# Side-chain changes in a nanobody designed against YgiN

The target was the quinol monooxygenase YgiN from *Pseudonocardia endophytica*. The site considered here comprised helical surface and a neighbouring strand with its flanking loop residues.

Target sequence: MVARYRTAPADADDVARLLVDYAPQVRDEPGCVSFVAARSPDDPASFVLLEHYRDQSAFDQHVNSEHYAAVARDKIRPLLTERAVEFYDTVE

Starting nanobody (VHH): QVQLQESGGGLVAAGGSLRLSCAASGNTRLINPMGWYRQAPGKERELVASIDIGGSIDYADSVKGRFTISRDNAKNTVYLAMASLKPEDTAVYYCAAIPTFYEPGNPNRLVEIFYWGQGTQVTVSS

The two are predicted to dock like this:
Amino acid sequence: MVARYRTAPADADDVARLLVDYAPQVRDEPGCVSFVAARSPDDPASFVLLEHYRDQSAFDQHVNSEHYAAVARDKIRPLLTERAVEFYDTVE
Amino acid sequence: QVQLQESGGGLVAAGGSLRLSCAASGNTRLINPMGWYRQAPGKERELVASIDIGGSIDYADSVKGRFTISRDNAKNTVYLAMASLKPEDTAVYYCAAIPTFYEPGNPNRLVEIFYWGQGTQVTVSS
Repeated sequence: MVARYRTAPADADDVARLLVDYAPQVRDEPGCVSFVAARSPDDPASFVLLEHYRDQSAFDQHVNSEHYAAVARDKIRPLLTERAVEFYDTVE
Repeated sequence: QVQLQESGGGLVAAGGSLRLSCAASGNTRLINPMGWYRQAPGKERELVASIDIGGSIDYADSVKGRFTISRDNAKNTVYLAMASLKPEDTAVYYCAAIPTFYEPGNPNRLVEIFYWGQGTQVTVSS
């Protein structure tokens, strides 16, 4: 999954800090293969998340996790102006 | 673009009533669904009530029977009538519209745009 976030400029630093706190909690999920959050150097209010889960069940467990609700839903989402997601299957 | 302007918050005694309003301006295609969320200090944001343009309504269990959401499509305004208010209802109340669509020319990309109001404080004294 590729997720893209956009924030108001004033909220961008807060979203970056929240992603630093959030990323290790996602990586600790048994079904998480990788999770990378990156911030655009040319547009500090723009972020990309490169997320890889083992299967649909692993992704469902991710969105139902306590850290997803506590950080992504409750703290990050209120600071976003746009969120976009694209789903991919690995070629392997 | 959409702008959302809340009004109607304030201080009220327990058992009292308030009516919140949220006026939307801009592209009317982008104001479906609309709703109310709230966040108390130290607590997670929660849905209070939502309404779509067809009149389908959803309420949080904690407010059922006490709060009523309604929509005036001609004025692009949603209302939250709050009755039997409790101190636990103390929070900042946010109006929201969160349209979801597939990006034109890229059906693999699902986009959510978050239109939030600035929030209005509701304080219920015991």

All structures and outcomes described here came from computation, and none was measured. Numbering is sequential along each chain and follows no antibody scheme. Each design was made from the current lead, initially the starting nanobody, which could not be placed on the target with confidence.

## 1. Position 111

The first design changed V to L at position 111 in CDR3, where the valine's contacts were unknown. It ranked worse than the start and was dropped. Its placement was also uncertain, leaving no structural explanation.

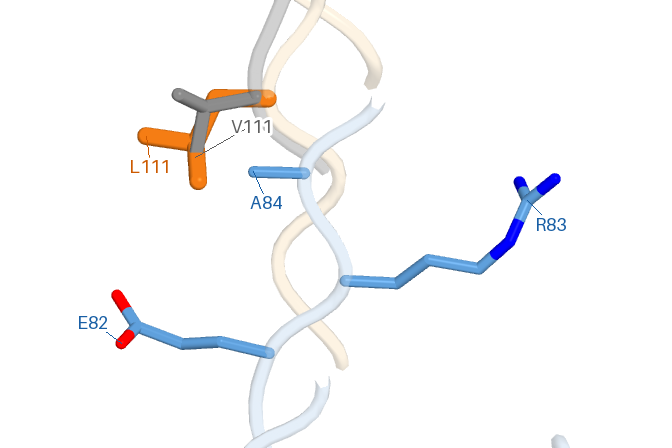
V to L at position 111, with the old side chain in gray, the new one in orange and target residues E82, R83 and A84 in blue. Dashes in these pictures mark polar contacts in a single prediction; only those that persist from model to model count as bonds in the text.

## 2. Position 112

Changing E to D at position 112 shortened an acidic CDR3 residue with no established partners. The design came out behind in the prediction and was discarded. No reliable binding mode emerged to show why.

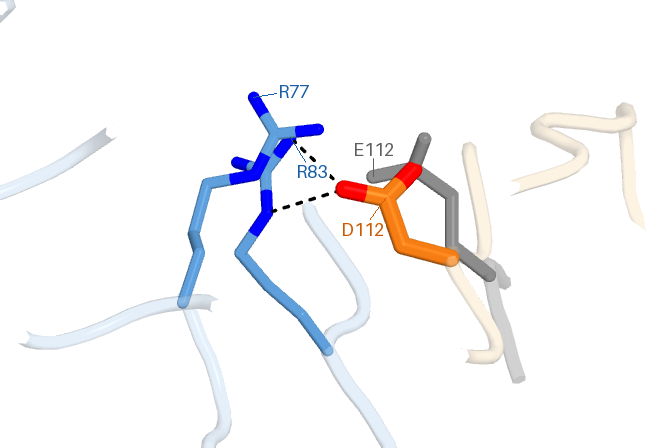
E to D at position 112, with target residues R77 and R83.

## 3. Position 110

The change of L to W at position 110 put a large aromatic ring in CDR3, replacing a leucine whose contacts were undefined. It gave a predicted gain, and the design became the current lead.

The nanobody now had a well-defined position. Its W110 formed a backbone hydrogen bond with target V85 and rested against V85 and F87. The broad indole ring may have helped settle the loop alongside the target strand.

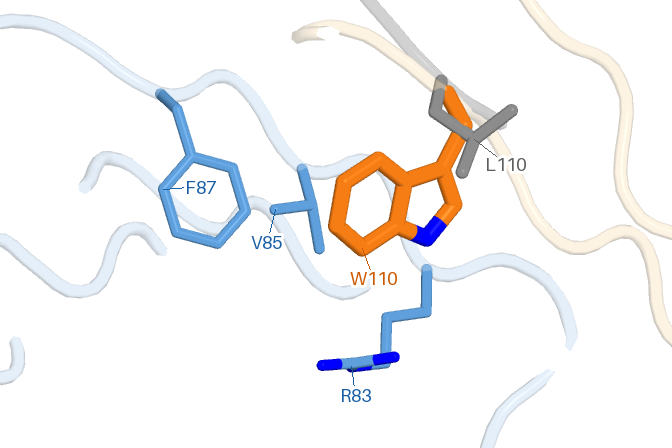
L to W at position 110, with target residues R83, V85 and F87.

## 4. Positions 103, 110 and 111

This design combined E to D at position 103, W to L at position 110 and V to I at position 111. In CDR3, E103 had no persistent partner, W110 met target V85 and F87, and V111 lay against target E82 and A84.

The combination was predicted to be deleterious and was not kept. The placement became uncertain again, plausibly through removal of the tryptophan, although the changes were not separated.

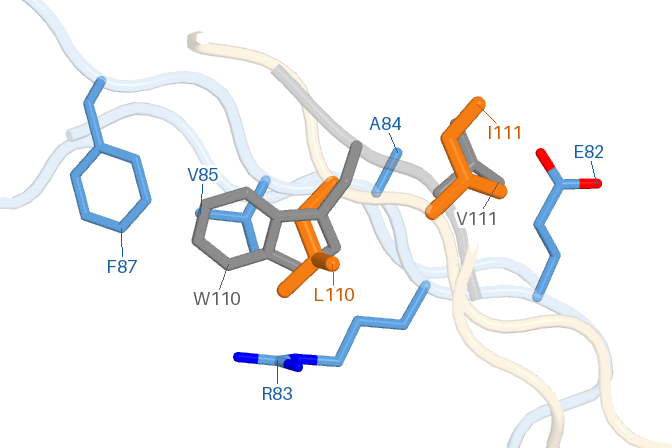
W to L at position 110 and V to I at position 111, with target residues E82 to V85 and F87.

## 5. Positions 98 and 114

Two CDR3 changes came together: I to L at position 98 and F to Y at position 114. I98 had grazed target R77, while F114 lay against target R77, L80, T81 and E82 and shared a backbone hydrogen bond with T81.

The result was a predicted loss, so the current lead stood. No dependable complex was obtained. Either the added hydroxyl or the altered branching could have disturbed the fit near R77.

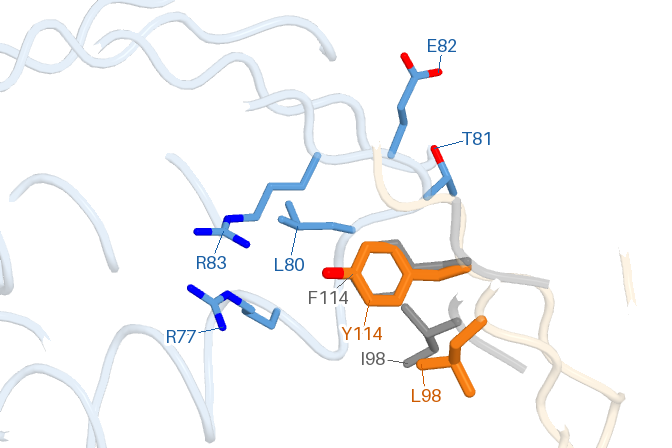
F to Y at position 114 and I to L at position 98, with target residues R77 and L80 to R83.

## 6. Positions 100, 109 and 111

The next changes, all in CDR3, were T to S at position 100, R to K at position 109 and V to I at position 111. T100 had no lasting target contact, R109 formed a salt bridge with target E86, and V111 touched target E82 and A84.

The design ranked far better and became the current lead, carrying all three changes forward. S100 found no steady partner, K109 lay against E86 without the salt bridge, and I111 only brushed E82, R83 and A84. Binder N106 gained a hydrogen bond to E86, while N108 lost its packing against target F87, and W110 against both V85 and F87. The loop may have settled differently, but these contacts did not readily explain so large a gain, and no single change could be credited.

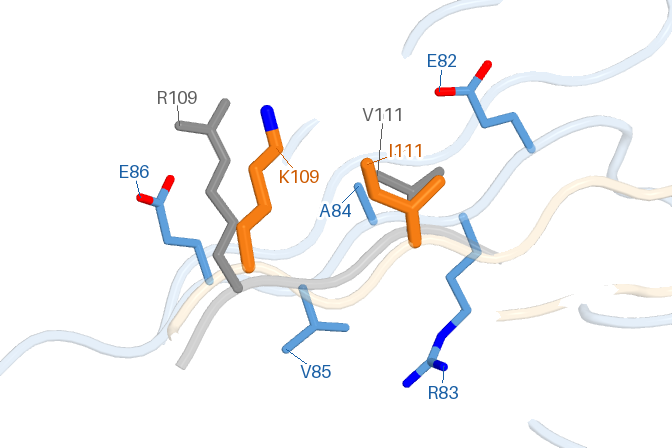
R to K at position 109 and V to I at position 111, with target residues E82 to E86.

## 7. Position 110

Here W to L at position 110 was made alone. The tryptophan's remaining contact was its backbone hydrogen bond with target V85.

The design was predicted to bind much more weakly, and W110 stayed. Leucine preserved the hydrogen bond, and binder F114 even gained contact with target R83, so the contacts did not account for the loss.

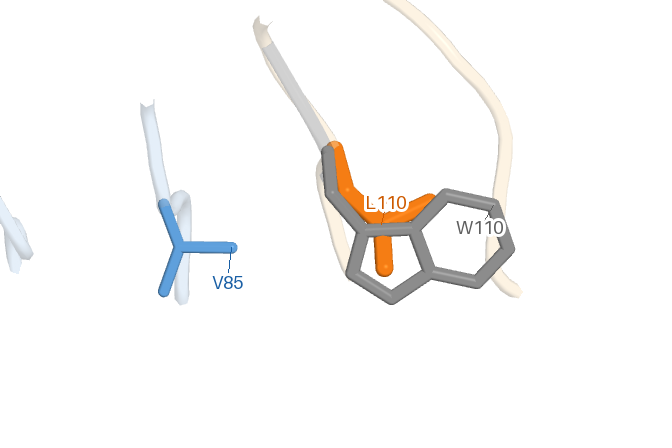
W to L at position 110, with target residue V85.

## 8. Position 109

Changing K to H at position 109 replaced the lysine lying against target E86. A large predicted loss followed, and the change was rejected. The nanobody could no longer be placed reliably. Histidine, shorter and mostly uncharged, probably complemented the glutamate less well.

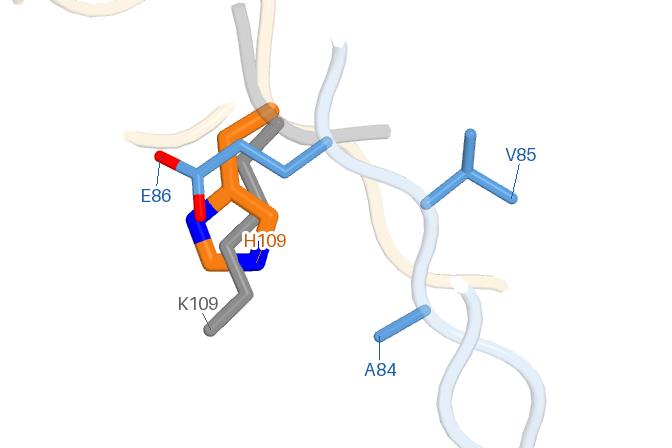
K to H at position 109, with target residues A84, V85 and E86.

## 9. Position 114

The change of F to L at position 114 removed the ring that sat against target R77, L80, T81 and E82. This design came out far behind in the prediction and was set aside.

L114 kept the backbone bond to T81 but packed only against target P78 and L80. In the binder framework, R45 lost contact with P78, and W116 lost its hydrogen bond to the L80 backbone. The smaller side chain apparently could not fill the same space, which may have unsettled its neighbours.

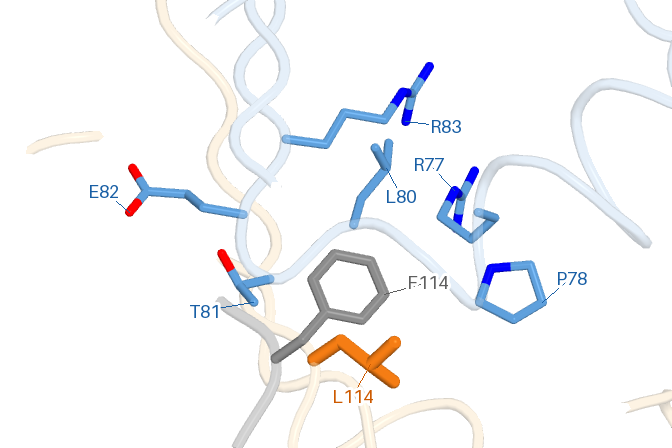
F to L at position 114, with target residues R77, P78 and L80 to R83.

## 10. Position 109

Changing K to E at position 109 reversed the charge of the side chain touching target E86. It was predicted to be strongly deleterious, and lysine was retained. The binding mode became uncertain, consistent with repulsion between the two glutamates.

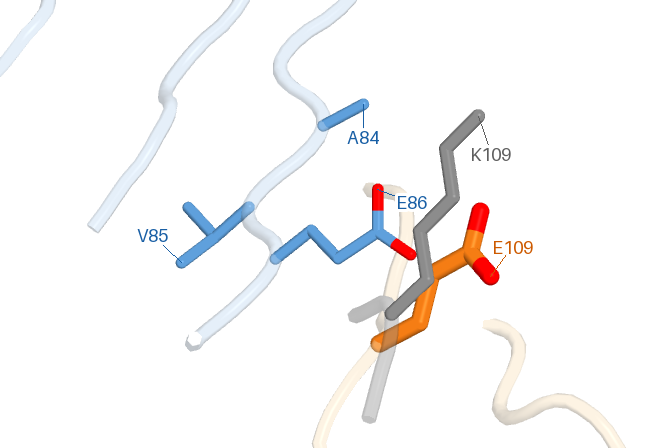
K to E at position 109, with target residues A84, V85 and E86.

## 11. Positions 108, 113 and 114

This design joined N to L at position 108, I to T at position 113 and F to Y at position 114. Within CDR3, N108 had shared a backbone hydrogen bond with target F87, I113 had lightly touched target T81, and F114 had occupied the surface formed by R77 and L80 to E82.

It ranked far worse and was abandoned, with no trustworthy placement. Tyrosine at 114 had now appeared in two unfavourable designs, though never alone.

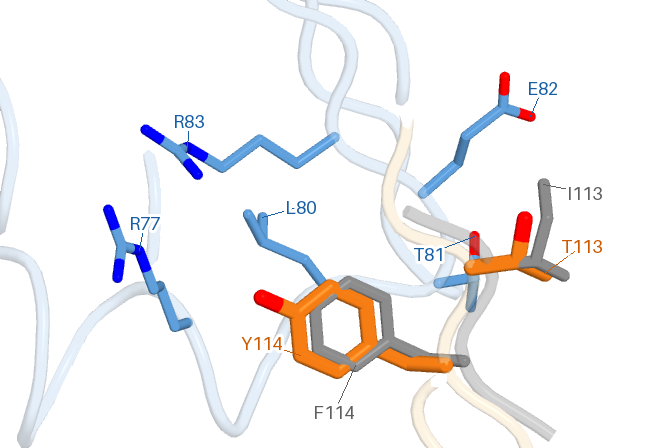
F to Y at position 114 and I to T at position 113, with target residues R77 and L80 to R83.

## 12. Position 114

With F to K at position 114, a flexible cation replaced the ring contacting target R77 and L80 to E82. The predicted loss was large, and phenylalanine remained. No convincing complex formed in the model. Lysine presumably gave up the ring's packing while bringing positive charge near R77.

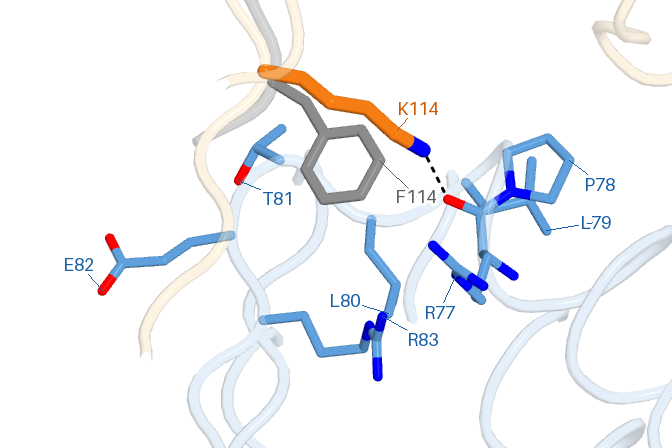
F to K at position 114, with target residues R77 to R83.

## 13. Positions 98, 106 and 111

The changes were I to L at position 98, N to S at position 106 and I to L at position 111. I98 had skimmed target R77, N106 had hydrogen-bonded to target E86, and I111 had brushed target E82 to A84.

The design fell far behind in the prediction and was not pursued. Its position on the target was unresolved. Serine may have been too short to reach E86, but either leucine could also have contributed.

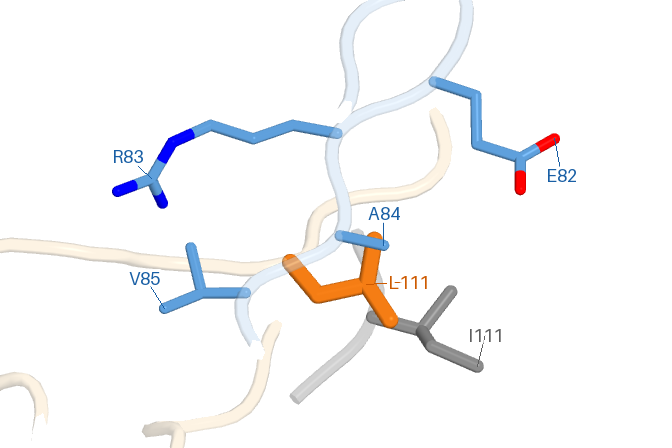
I to L at position 111, laid onto the earlier design's pose, with target residues E82 to V85.

## 14. Positions 33 and 110

This design paired P to E at position 33, in CDR1, with W to L at position 110. The proline had no consistent target contact, and the tryptophan made its backbone bond with target V85.

The pair was predicted to be beneficial, and both changes entered the current lead. E33 formed a salt bridge with target R77, and L110 kept the bond to V85. Framework residue E44 left target K75 and formed a salt bridge with R17, while also pressing against the like-charged D14. Binder N108 lost its backbone-to-backbone bond with target F87.

Design 7 differed from this one only in retaining P33, so the gain was attributable to glutamate, probably through its pairing with R77.

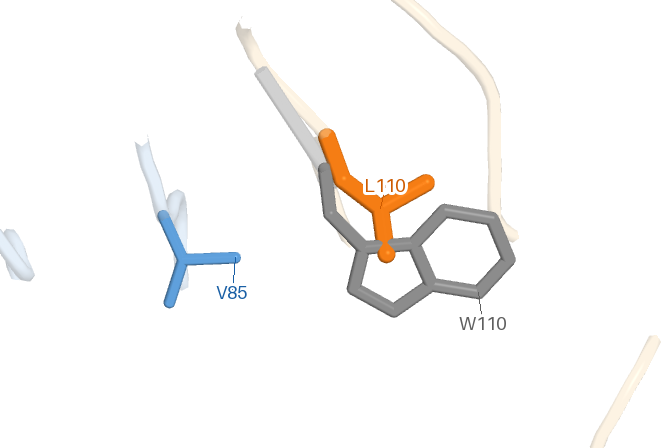
W to L at position 110, with target residue V85.

## 15. Positions 109 and 114

Next, K to E at position 109 accompanied F to R at position 114. The lysine had touched target E86, and the phenylalanine target R77 and L80 to E82.

Much weaker binding was predicted, and neither change was kept. The nanobody lacked a reliable placement, perhaps because each new side chain faced a like charge, at E86 and R77 respectively.

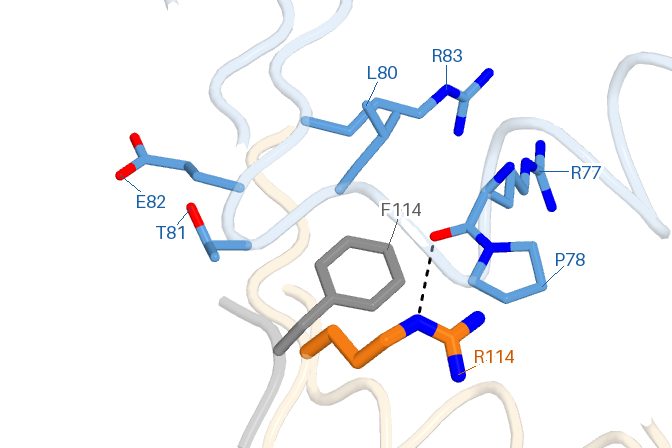
F to R at position 114, with target residues R77, P78 and L80 to R83.

## 16. Positions 33, 98 and 114

This design combined E to V at position 33, I to L at position 98 and F to L at position 114. All three old residues met target R77: E33 through a salt bridge, I98 marginally, and F114 as part of its packing surface with L80 to E82.

It ranked far worse, leaving the current lead in place. V33 had no stable partner, and L114 kept the T81 backbone bond but packed only against target P78. Binder E44 lost its contacts with target D14 and R17. New packing of binder L98, N108 and I111 against R77, F87 and E82, respectively, apparently could not offset the missing salt bridges and ring.

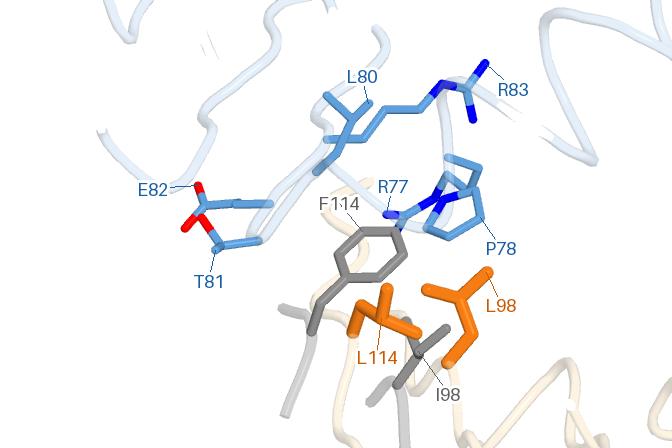
F to L at position 114 and I to L at position 98, with target residues R77, P78 and L80 to R83.

## The resulting nanobody

Design 14 was the best overall and ranked far better than the start, with a confidently predicted interface. It carried P to E at position 33, T to S at position 100, R to K at position 109 and V to I at position 111. Position 110 had returned to leucine.

Final sequence: QVQLQESGGGLVAAGGSLRLSCAASGNTRLINEMGWYRQAPGKERELVASIDIGGSIDYADSVKGRFTISRDNAKNTVYLAMASLKPEDTAVYYCAAIPSFYEPGNPNKLIEIFYWGQGTQVTVSS

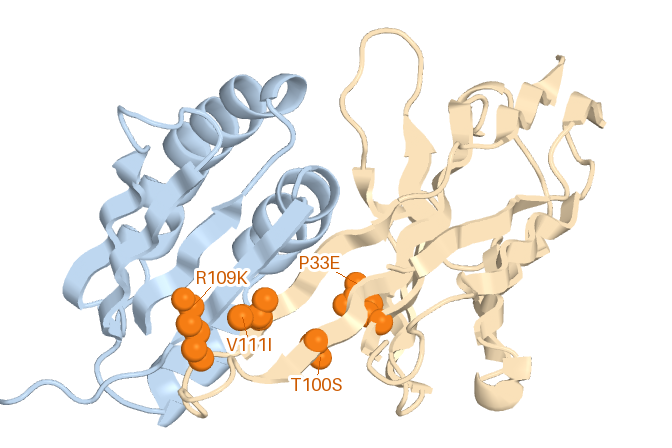
The whole final complex, with the target in pale blue, the binder in pale orange and side chains that differ from the start as orange spheres.

## What the predictions favoured

The predictions favoured a CDR3 running along the target strand, with backbone hydrogen bonds from binder positions 110, 112 and 114 to target V85, R83 and T81. Outside this loop, binder Y37, R45 and W116 packed against target P78, L47 met R73 and D74, and D58 and E44 paired with R73 and R17. These supporting positions were never varied.

The clearest side-chain preferences were phenylalanine at 114, spanning target R77 and L80 to E82, and lysine at 109, beside target E86, to which binder N106 also hydrogen-bonded. Acidic residues suited the target's arginines, with binder E33 pairing with R77, and E112 with R77 and R83. At 110, tryptophan was preferred while P33 was present; leucine sufficed alongside E33, but tryptophan was not tested in that setting.

The predictions disfavoured leucine or lysine at 114, histidine or glutamate at 109 and, in the starting nanobody, aspartate at 112. Tyrosine or arginine at 114 and leucine at 98 appeared only in unfavourable combinations, so the case for avoiding them was less direct.